A minibinder against the biotin carboxyl carrier protein of Candidatus Arthromitus

The surface covered by the binder combined a largely hydrophobic helix face, the exposed edge of a β-hairpin, and strands and loops from the target's C-terminal half. The target was the biotin carboxyl carrier protein of acetyl-CoA carboxylase from unclassified Candidatus Arthromitus, possibly represented by a single domain. All structures and binding outcomes were computed by a model, and none was measured.

Target sequence: MISFKEIMELIDKINNSTLSLMEINYQDLYLKLDKESNRLDTGSVNQIAKTSVNNNVKDEVNKIEIPKNSLNEIKEEVSEENVEYITSPMVGTVYLSPAPGKQPYFSVGQSVSCGDTVCIVEAMKLMNEIESEFSGKVLEVLVKDSQMVEFGQKLFKIKKY

Starting binder, 63 residues: GIYLEIKLPESIIEKFKKFFEKLSKNGKVKVILEPFPGSSDNEEIQIILYYIYKTVKKLLKKQ

Predicted structure:
């Protein structure tokens, strides 16, 4: 059974190596990454057999349409014009600065770009840099430095450009 | 292109769909997220998922 540490090392290696295919089963997670997919979903049979051909279409539609839960985003836009939230992707402790005694990544009123690091969430002794999902202006910081945060907890309020 | 298939706990699938949706906009990545029936979330799964998201994003930049 592959360990958590080994999984993290493997993911790092796929980025910097000639490996083209990685497939992992770990606890309640299945992950397959193919960097050179010309494999088409040949529709067949390899089949996990979960009605997967139709579900493959449904899954794509569901992904697009479960962004019907993206309609939730539209509803949020209606309630507060162009406001979005950066949320924590994991349980952990949030730090607003890159190191103790350093300035925070940003100040309220400052612009951030999609992909900028906005905070760190420490989980399982790993310092995870959280990147902004949006380009926009920081309207509000909803957490305090060193605060415990939960999965999906709102961290920052952003006005999207 | 890049193919990414993930089966993950249902309780976290909606949050991670938002991350991976952005990756597939350009058509360079095909992403399939499916719930893992009866599964439970934990901190390790959350870390792995966010890490793979960032890694695929980095791979796309190299393209």
């Amino acid at each position: 059974m592959i360990s958590f540490k080994e999984i993290m090392e493997l993911i790092d290696k796929i980025n910097n190596s000639t490996l083209s295919l990685m497939e992992i089963n770990y606890q309640d997670l299945y992950l397959k990454l193919d960097k050179e997919s010309n494999r088409l979903d040949t529709g067949s049979v390899n089949q996990i057999a979960k009605t997967s051909v139709n579900n493959n279409v449904k899954d794509e539609v569901n992904k697009i349409e479960i962004p019907k839960n993206s309609l939730n985003e539209i509803k949020e836009e209606v309630s507060e014009e162009n406001v979005e939230y950066i949320t924590s992707p994991m349980v952990g402790t949030v730090y607003l600065s890159p190191a103790p005694g350093k300035q925070p990544y940003f100040s309220v009123g400052q612009s951030v770009s999609c992909g900028d690091t906005v905070c760190i969430v420490e989980a399982m002794k790993l310092m995870n840099e959280i990147e902004s999902e949006f380009s926009g202006k920081v309207l509000e910081v909803l957490v305090k430095d060193s605060q415990m945060v939960e999965f999906g907890q709102k961290l920052f309020k952003i006005k999207k450009y | 292109g890049i193919y990414l298939e993930i089966k993950l706990p249902e309780s976290i699938i909606e949050k991670f769909k938002k991350f991976f949706e952005k990756l597939s906009k350009n058509g360079k990545v095909k992403v399939i997220l499916e719930p893992f029936p009866g599964s439970s979330d934990n901190e390790e799964i959350q870390i792995i998922l966010y890490y793979i998201y960032k890694t695929v994003k980095k791979l796309l930049k190299k393209q």

The binder's first strand paired with target Tyr30, Lys32 and Asp34 through backbone hydrogen bonds. Its first helix lay against target Pro89, Glu133 and Phe151, while its second ran between the target's N-terminal helix and hairpin on one side and the region around Met90 and Met124 on the other. Each variant was made from, and compared with, the best design so far, termed the template. Mutations always refer to the binder.

1. Y3L/V56L ranked about level with the template. In the first strand, Leu3 lost the tyrosine's packing against target Lys32 but kept the backbone hydrogen bond to Asp34, which needs no particular side chain. In the second helix, the longer Leu56 packed against target Leu33, which valine had only grazed. Either these changes were minor or they offset each other.

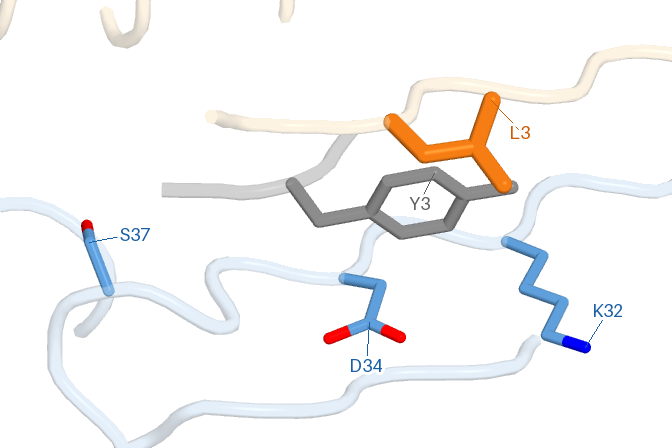
Y3L beside target Lys32, Asp34 and Ser37, with the old side chain in gray, the new one in orange and target residues in blue. Throughout, dashed lines are the polar contacts of just the one model drawn; some don't hold up in repeat predictions, and the text doesn't count them.

2. L8E/K62R was predicted to bind far worse, and no reliable pose was obtained. Binder Leu8 had sat at the end of the first strand, just within reach of target Asp28 and Leu29, and Lys62 had hydrogen-bonded to the backbone of target Asn15. Because arginine preserves the charge and hydrogen-bonding ability of lysine, Glu8 seemed the likelier cause: it could repel Asp28 or destabilize the binder's fold.

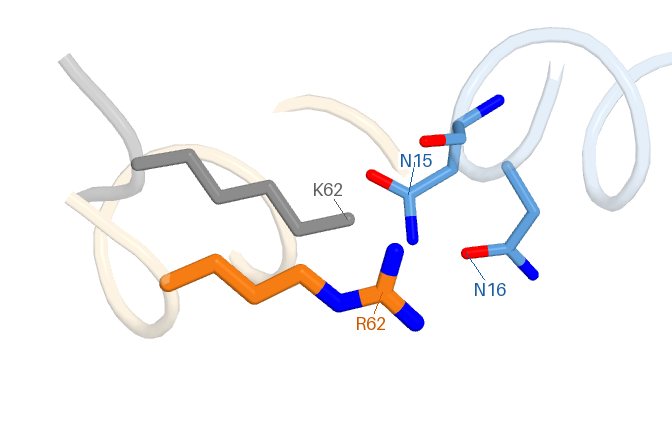
K62R near target Asn15 and Asn16, with the variant laid onto the template's pose.

3. Y3L/K22G left the ranking essentially unchanged. Leu3 again kept the strand pairing without packing on target Lys32. Gly22, in the first helix, gave up a hydrogen bond to the backbone of target Glu133, while binder Lys15 gained one to the backbone of target Phe151. Neither original side chain appeared essential.

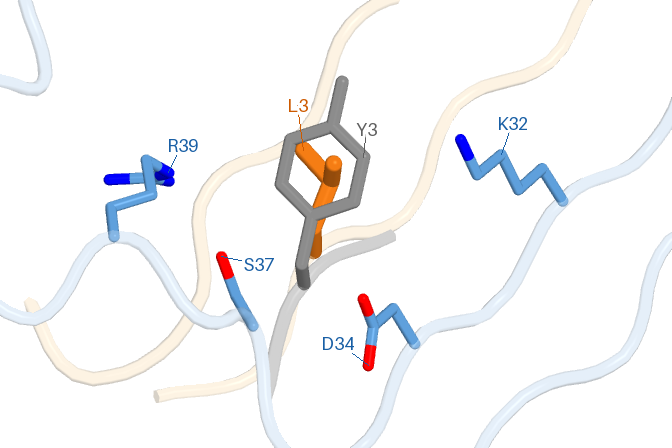
Y3L with target Lys32, Asp34, Ser37 and Arg39.

4. V31H/L49F ranked lower. Position 31, in the second strand, made no lasting target contact with either side chain. In the second helix, Phe49 lost the leucine's packing against target Leu29, and nearby binder Gln46 lost its contacts with target Met90 and Val91. The rigid ring may have fitted poorly and shifted the helix, although His31 could also have disturbed the fold.

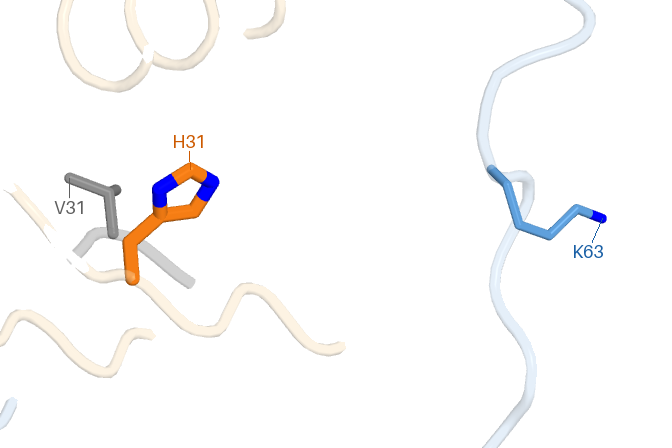
V31H, shown with target Lys63.

5. E5D/E34P was far inferior by the score, and the model could not place it with confidence. Binder Glu5 had packed against target Tyr30 and paired with the backbone of Lys32, whereas Glu34, in the second strand, had no stable target contact. Aspartate is a poor strand former and proline lacks a backbone amide hydrogen, so either could have weakened the sheet that presented the binder's pairing edge.

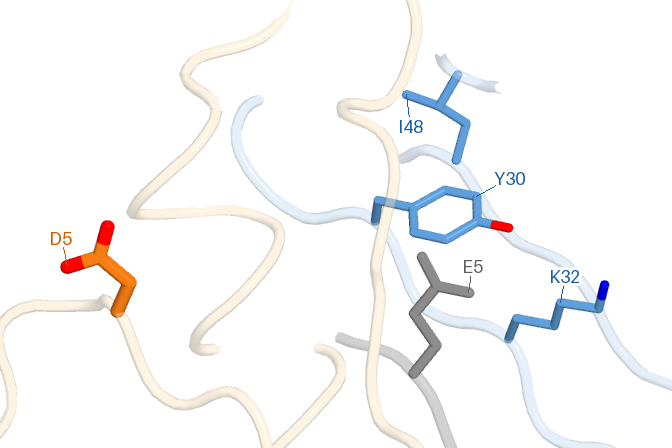
E5D near target Tyr30, Lys32 and Ile48, with the variant superposed on the template's pose.

6. With K17T/E34Q, predicted binding stayed about the same. Binder Lys17, in the first helix, had only brushed target Ile66, and neither Thr17 nor Gln34 engaged the target consistently. Position 34 therefore did not seem to need its charge. If it contributed to the preceding variant's decline, proline's effect on the backbone was the more plausible reason.

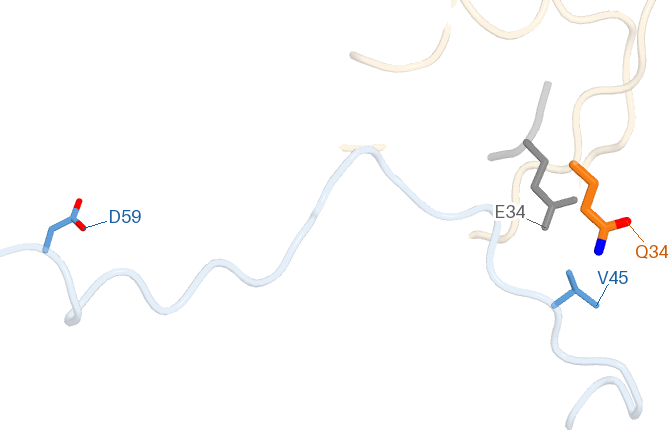
E34Q, shown with target Val45 and Asp59.

7. K15N/K54R ranked alongside the template. In the first helix, Asn15 still packed against target Phe151 but lost the lysine's hydrogen bond to Thr87 and salt bridge with Glu133. In the second, Arg54 retained the hydrogen bond to the backbone of target Glu129 and formed salt bridges with Glu129 and Glu131. Charge pairing gained at one part of this acidic patch may have compensated for that lost at another.

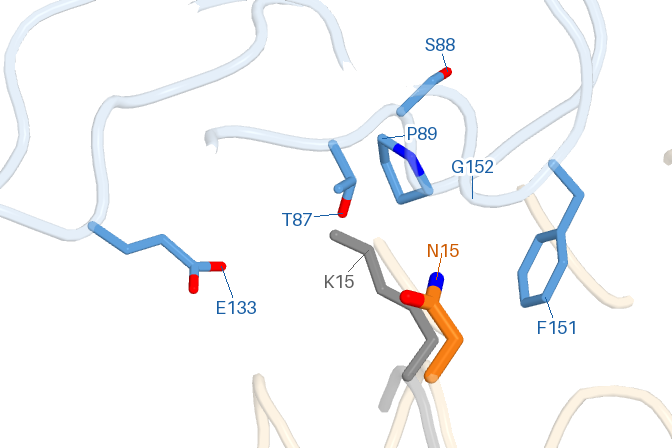
K15N among target Thr87, Pro89, Glu133 and Phe151.

8. I32L/S39Y made no appreciable difference to the score. Leu32, in the second strand, lost the isoleucine's contact with target Lys63. In the loop before the second helix, Tyr39 only skimmed target Asp28, against which serine had packed. Both contacts appeared dispensable, and the larger ring found no pocket to fill.

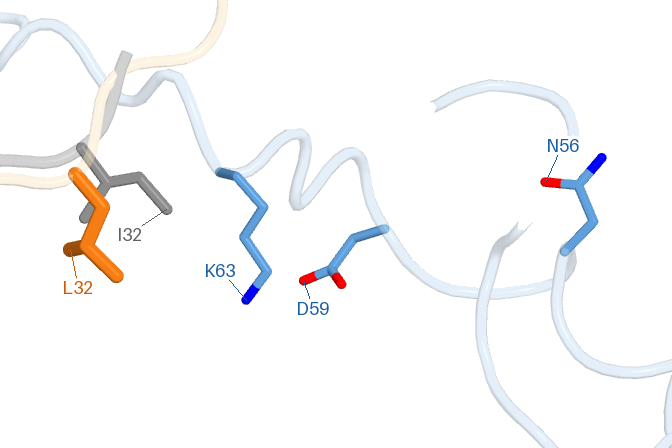
I32L near target Asn56, Asp59 and Lys63.

9. I32K/K62I was predicted to bind about as well as the template. Binder Lys32 also lost the contact with target Lys63, and Ile62, near the binder's C-terminus, could not reproduce the side-chain hydrogen bond to the backbone of target Asn15. Tolerance of such different chemistry suggested that both positions were peripheral, and pointed further toward Glu8 as the problem in variant 2.

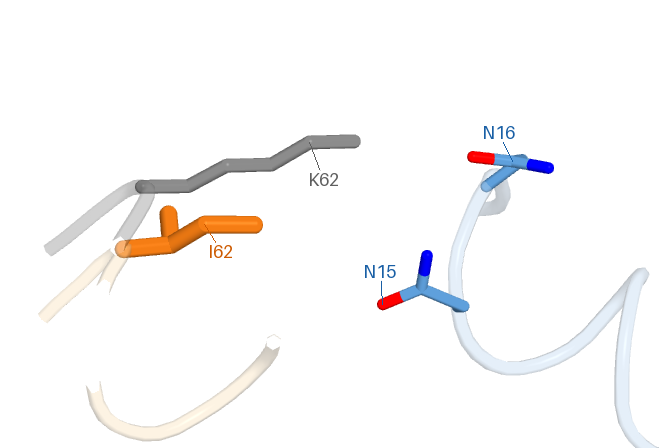
K62I beside target Asn15 and Asn16.

10. G1S/I52L ranked higher and became the template. Ser1 kept the glycine's backbone pairing with target Ser37 and added further hydrogen bonding to it, partly through the new hydroxyl. Leu52, in the second helix, packed against target Ile11 and Leu31 as isoleucine had. A better anchored N-terminus or leucine's greater helix propensity could explain the gain, but the mutations were not tested separately. Binder Tyr53 also gained a hydrogen bond to target Glu133, although this had appeared in neutral variants too.

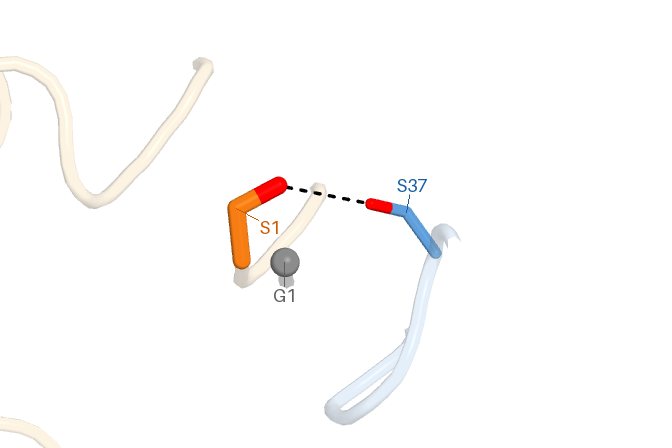
G1S next to target Ser37.

11. E5Y/L49Y ranked far below the new template. Tyr5 preserved the strand pairing and packed against target Tyr30 and Lys32, and Tyr49 still touched target Leu29. Binder Phe36 and Ser39, however, lost their packing on target Leu29 and Asp28, respectively. The contacts did not explain so large a drop. Possible causes were crowding by the ring at position 49 and the removal of a negative charge near target Lys32.

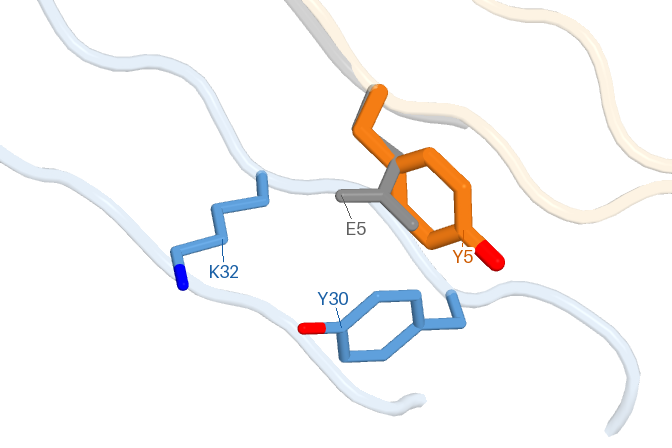
E5Y against target Tyr30 and Lys32.

12. L49F/Y50L was also far inferior by the score, yielding no dependable pose. Binder Tyr50 had packed against target Pro89, Met90 and Ile130 and hydrogen-bonded to the backbone of Glu131. Leucine offers neither the broad ring nor the hydroxyl, which probably compounded any cost of Phe49 beside target Leu29. Every variant with an aromatic residue at position 49 had ranked lower, though always with a second mutation present.

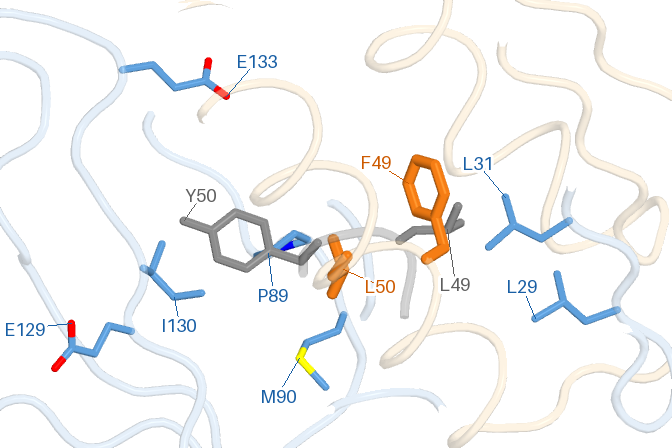
L49F/Y50L with target Leu29, Leu31, Pro89, Met90 and Ile130, the variant laid onto the template's pose.

13. I47V/K62N was predicted to bind better and was carried forward as the template, retaining G1S/I52L. In the second helix, Val47 kept the packing against target Phe4, Met8, Ala123 and Met124, while exchanging Leu126 for Met90. Asn62 lost the hydrogen bond to target Asn15. Since losing that bond had brought no benefit in variant 9, a better fit of the smaller valine in this hydrophobic pocket was a plausible, though unproven, explanation.

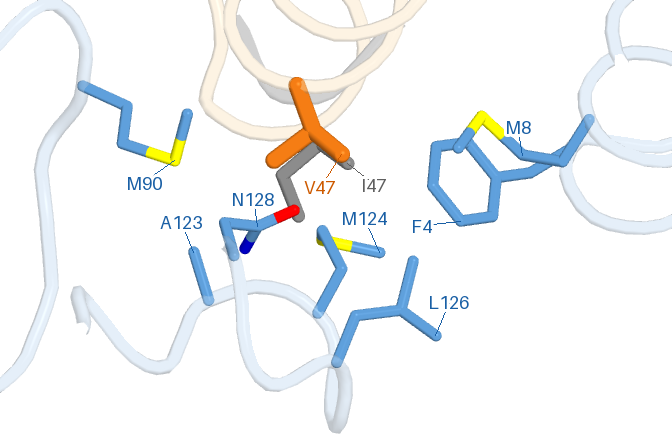
I47V among target Phe4, Met8, Met90, Ala123, Met124 and Leu126.

14. I45M/K61R was inferior by the score. Met45, early in the second helix, packed against target Asp28 and Leu29 as isoleucine had, and Arg61 made only a glancing contact with target Cys114 where lysine had made no steady one. Farther away, binder Ile12 lost its packing on target Phe151 and Lys15 its contacts with target Thr87, suggesting that the binder had settled differently.

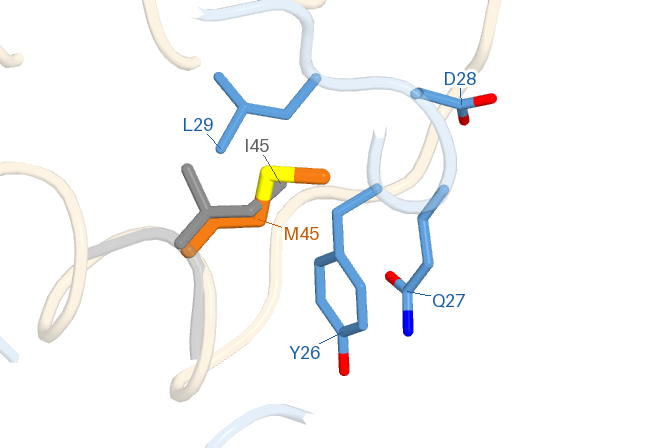
I45M beside target Tyr26, Gln27, Asp28 and Leu29.

15. For I2L/K57R, the ranking barely moved. Leu2, in the first strand, packed against target Leu33 and Lys35, which the template's isoleucine had touched only lightly. Arg57, in the second helix, preserved the salt bridge with target Glu131. Either basic residue seemed adequate there, and the added packing brought no evident benefit.

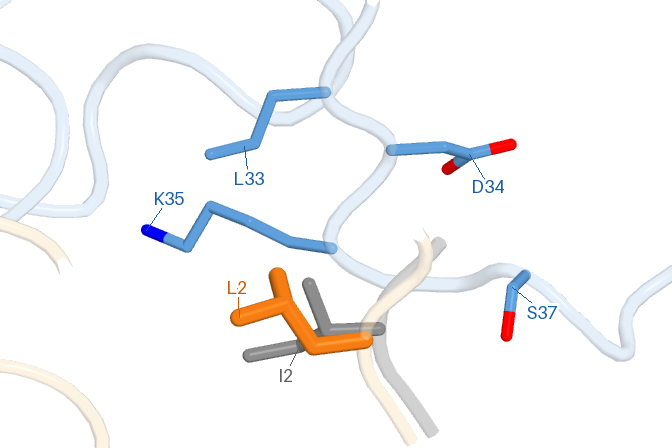
I2L near target Leu33, Asp34, Lys35 and Ser37.

16. K30L/I45M was predicted to bind worse. Leu30, in the second strand, gained a contact with target Val45, and Met45 again packed against target Asp28 and Leu29. As in variant 14, binder Ile12 lost target Phe151 and Lys15 its hydrogen bond to Thr87; binder Ile6 also lost target Leu31. The recurrence implicated the shared methionine, whose longer, flexible chain may have supported the pose less well than branched isoleucine.

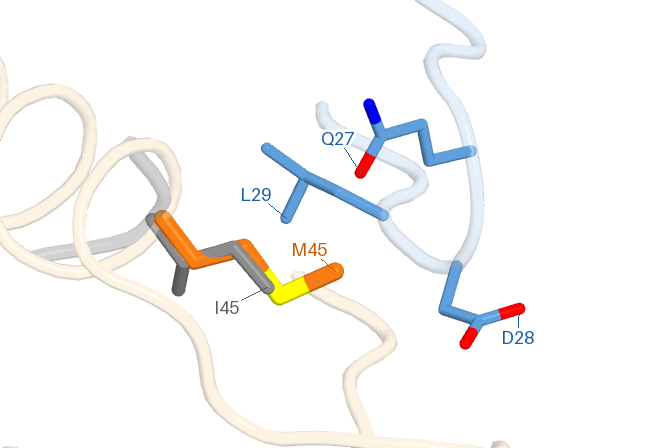
I45M with target Gln27, Asp28 and Leu29.

17. I32M/F36H ranked on a par with the template. Binder position 32 had no persistent target contact before or after mutation. In the loop, His36 packed against target Asp28 and Leu29 as phenylalanine had, suggesting that a smaller, more polar ring sufficed at the hairpin turn.

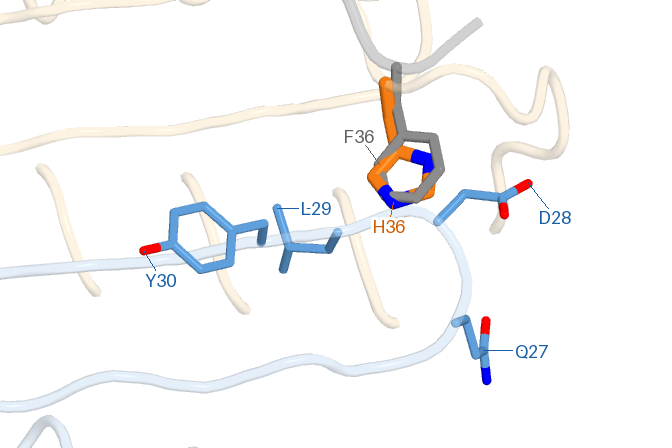
F36H beside target Gln27, Asp28, Leu29 and Tyr30.

The best design overall was variant 13, carrying G1S/I47V/I52L/K62N. It ranked higher than the starting binder, and its interface was predicted with confidence.

Final sequence: SIYLEIKLPESIIEKFKKFFEKLSKNGKVKVILEPFPGSSDNEEIQVILYYLYKTVKKLLKNQ

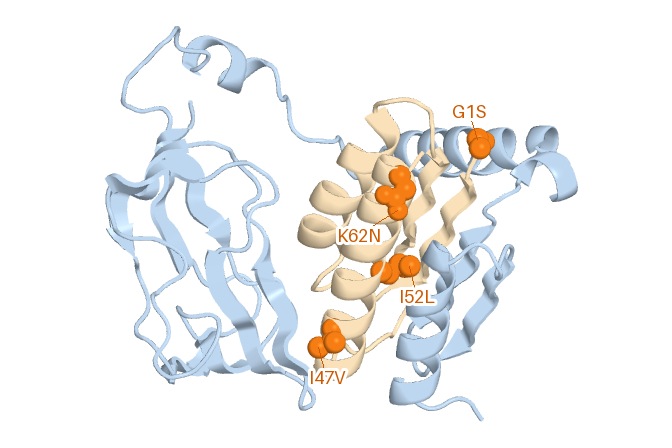
The final complex, with the target in pale blue, the binder in pale orange and side chains differing from the start as orange spheres.

Against this target, the predictions favored a strand paired along the hairpin edge beside a helix presenting compact aliphatic side chains. On that helix, binder Ile45 and Leu49 covered target Leu29, Val47 occupied the pocket around Phe4, Met8 and Met124, and Leu52 met Ile11 and Leu31. Binder Tyr50 supplied both a ring for target Pro89, Met90 and Ile130 and a hydrogen bond to Glu131. Binder Glu44, Gln46, Ile48 and Tyr51 also contributed to the modelled interface but were never varied.

At the margins, the favored design had Ser1 hydrogen-bonding to target Ser37, Glu5 in the paired strand, and Ile12, Phe16 and Phe19 covering target Phe151 and Pro89. Lysine or arginine suited binder positions 54 and 57, opposite the target's glutamates, while positions 3 and 32 tolerated substitution. The predictions argued against methionine at binder position 45, aromatic residues at 49 and replacement of Tyr50 and, less certainly, against changing Glu5 or placing an acid at 8 or proline at 34. Because all mutations were made in pairs, these preferences remained inferences.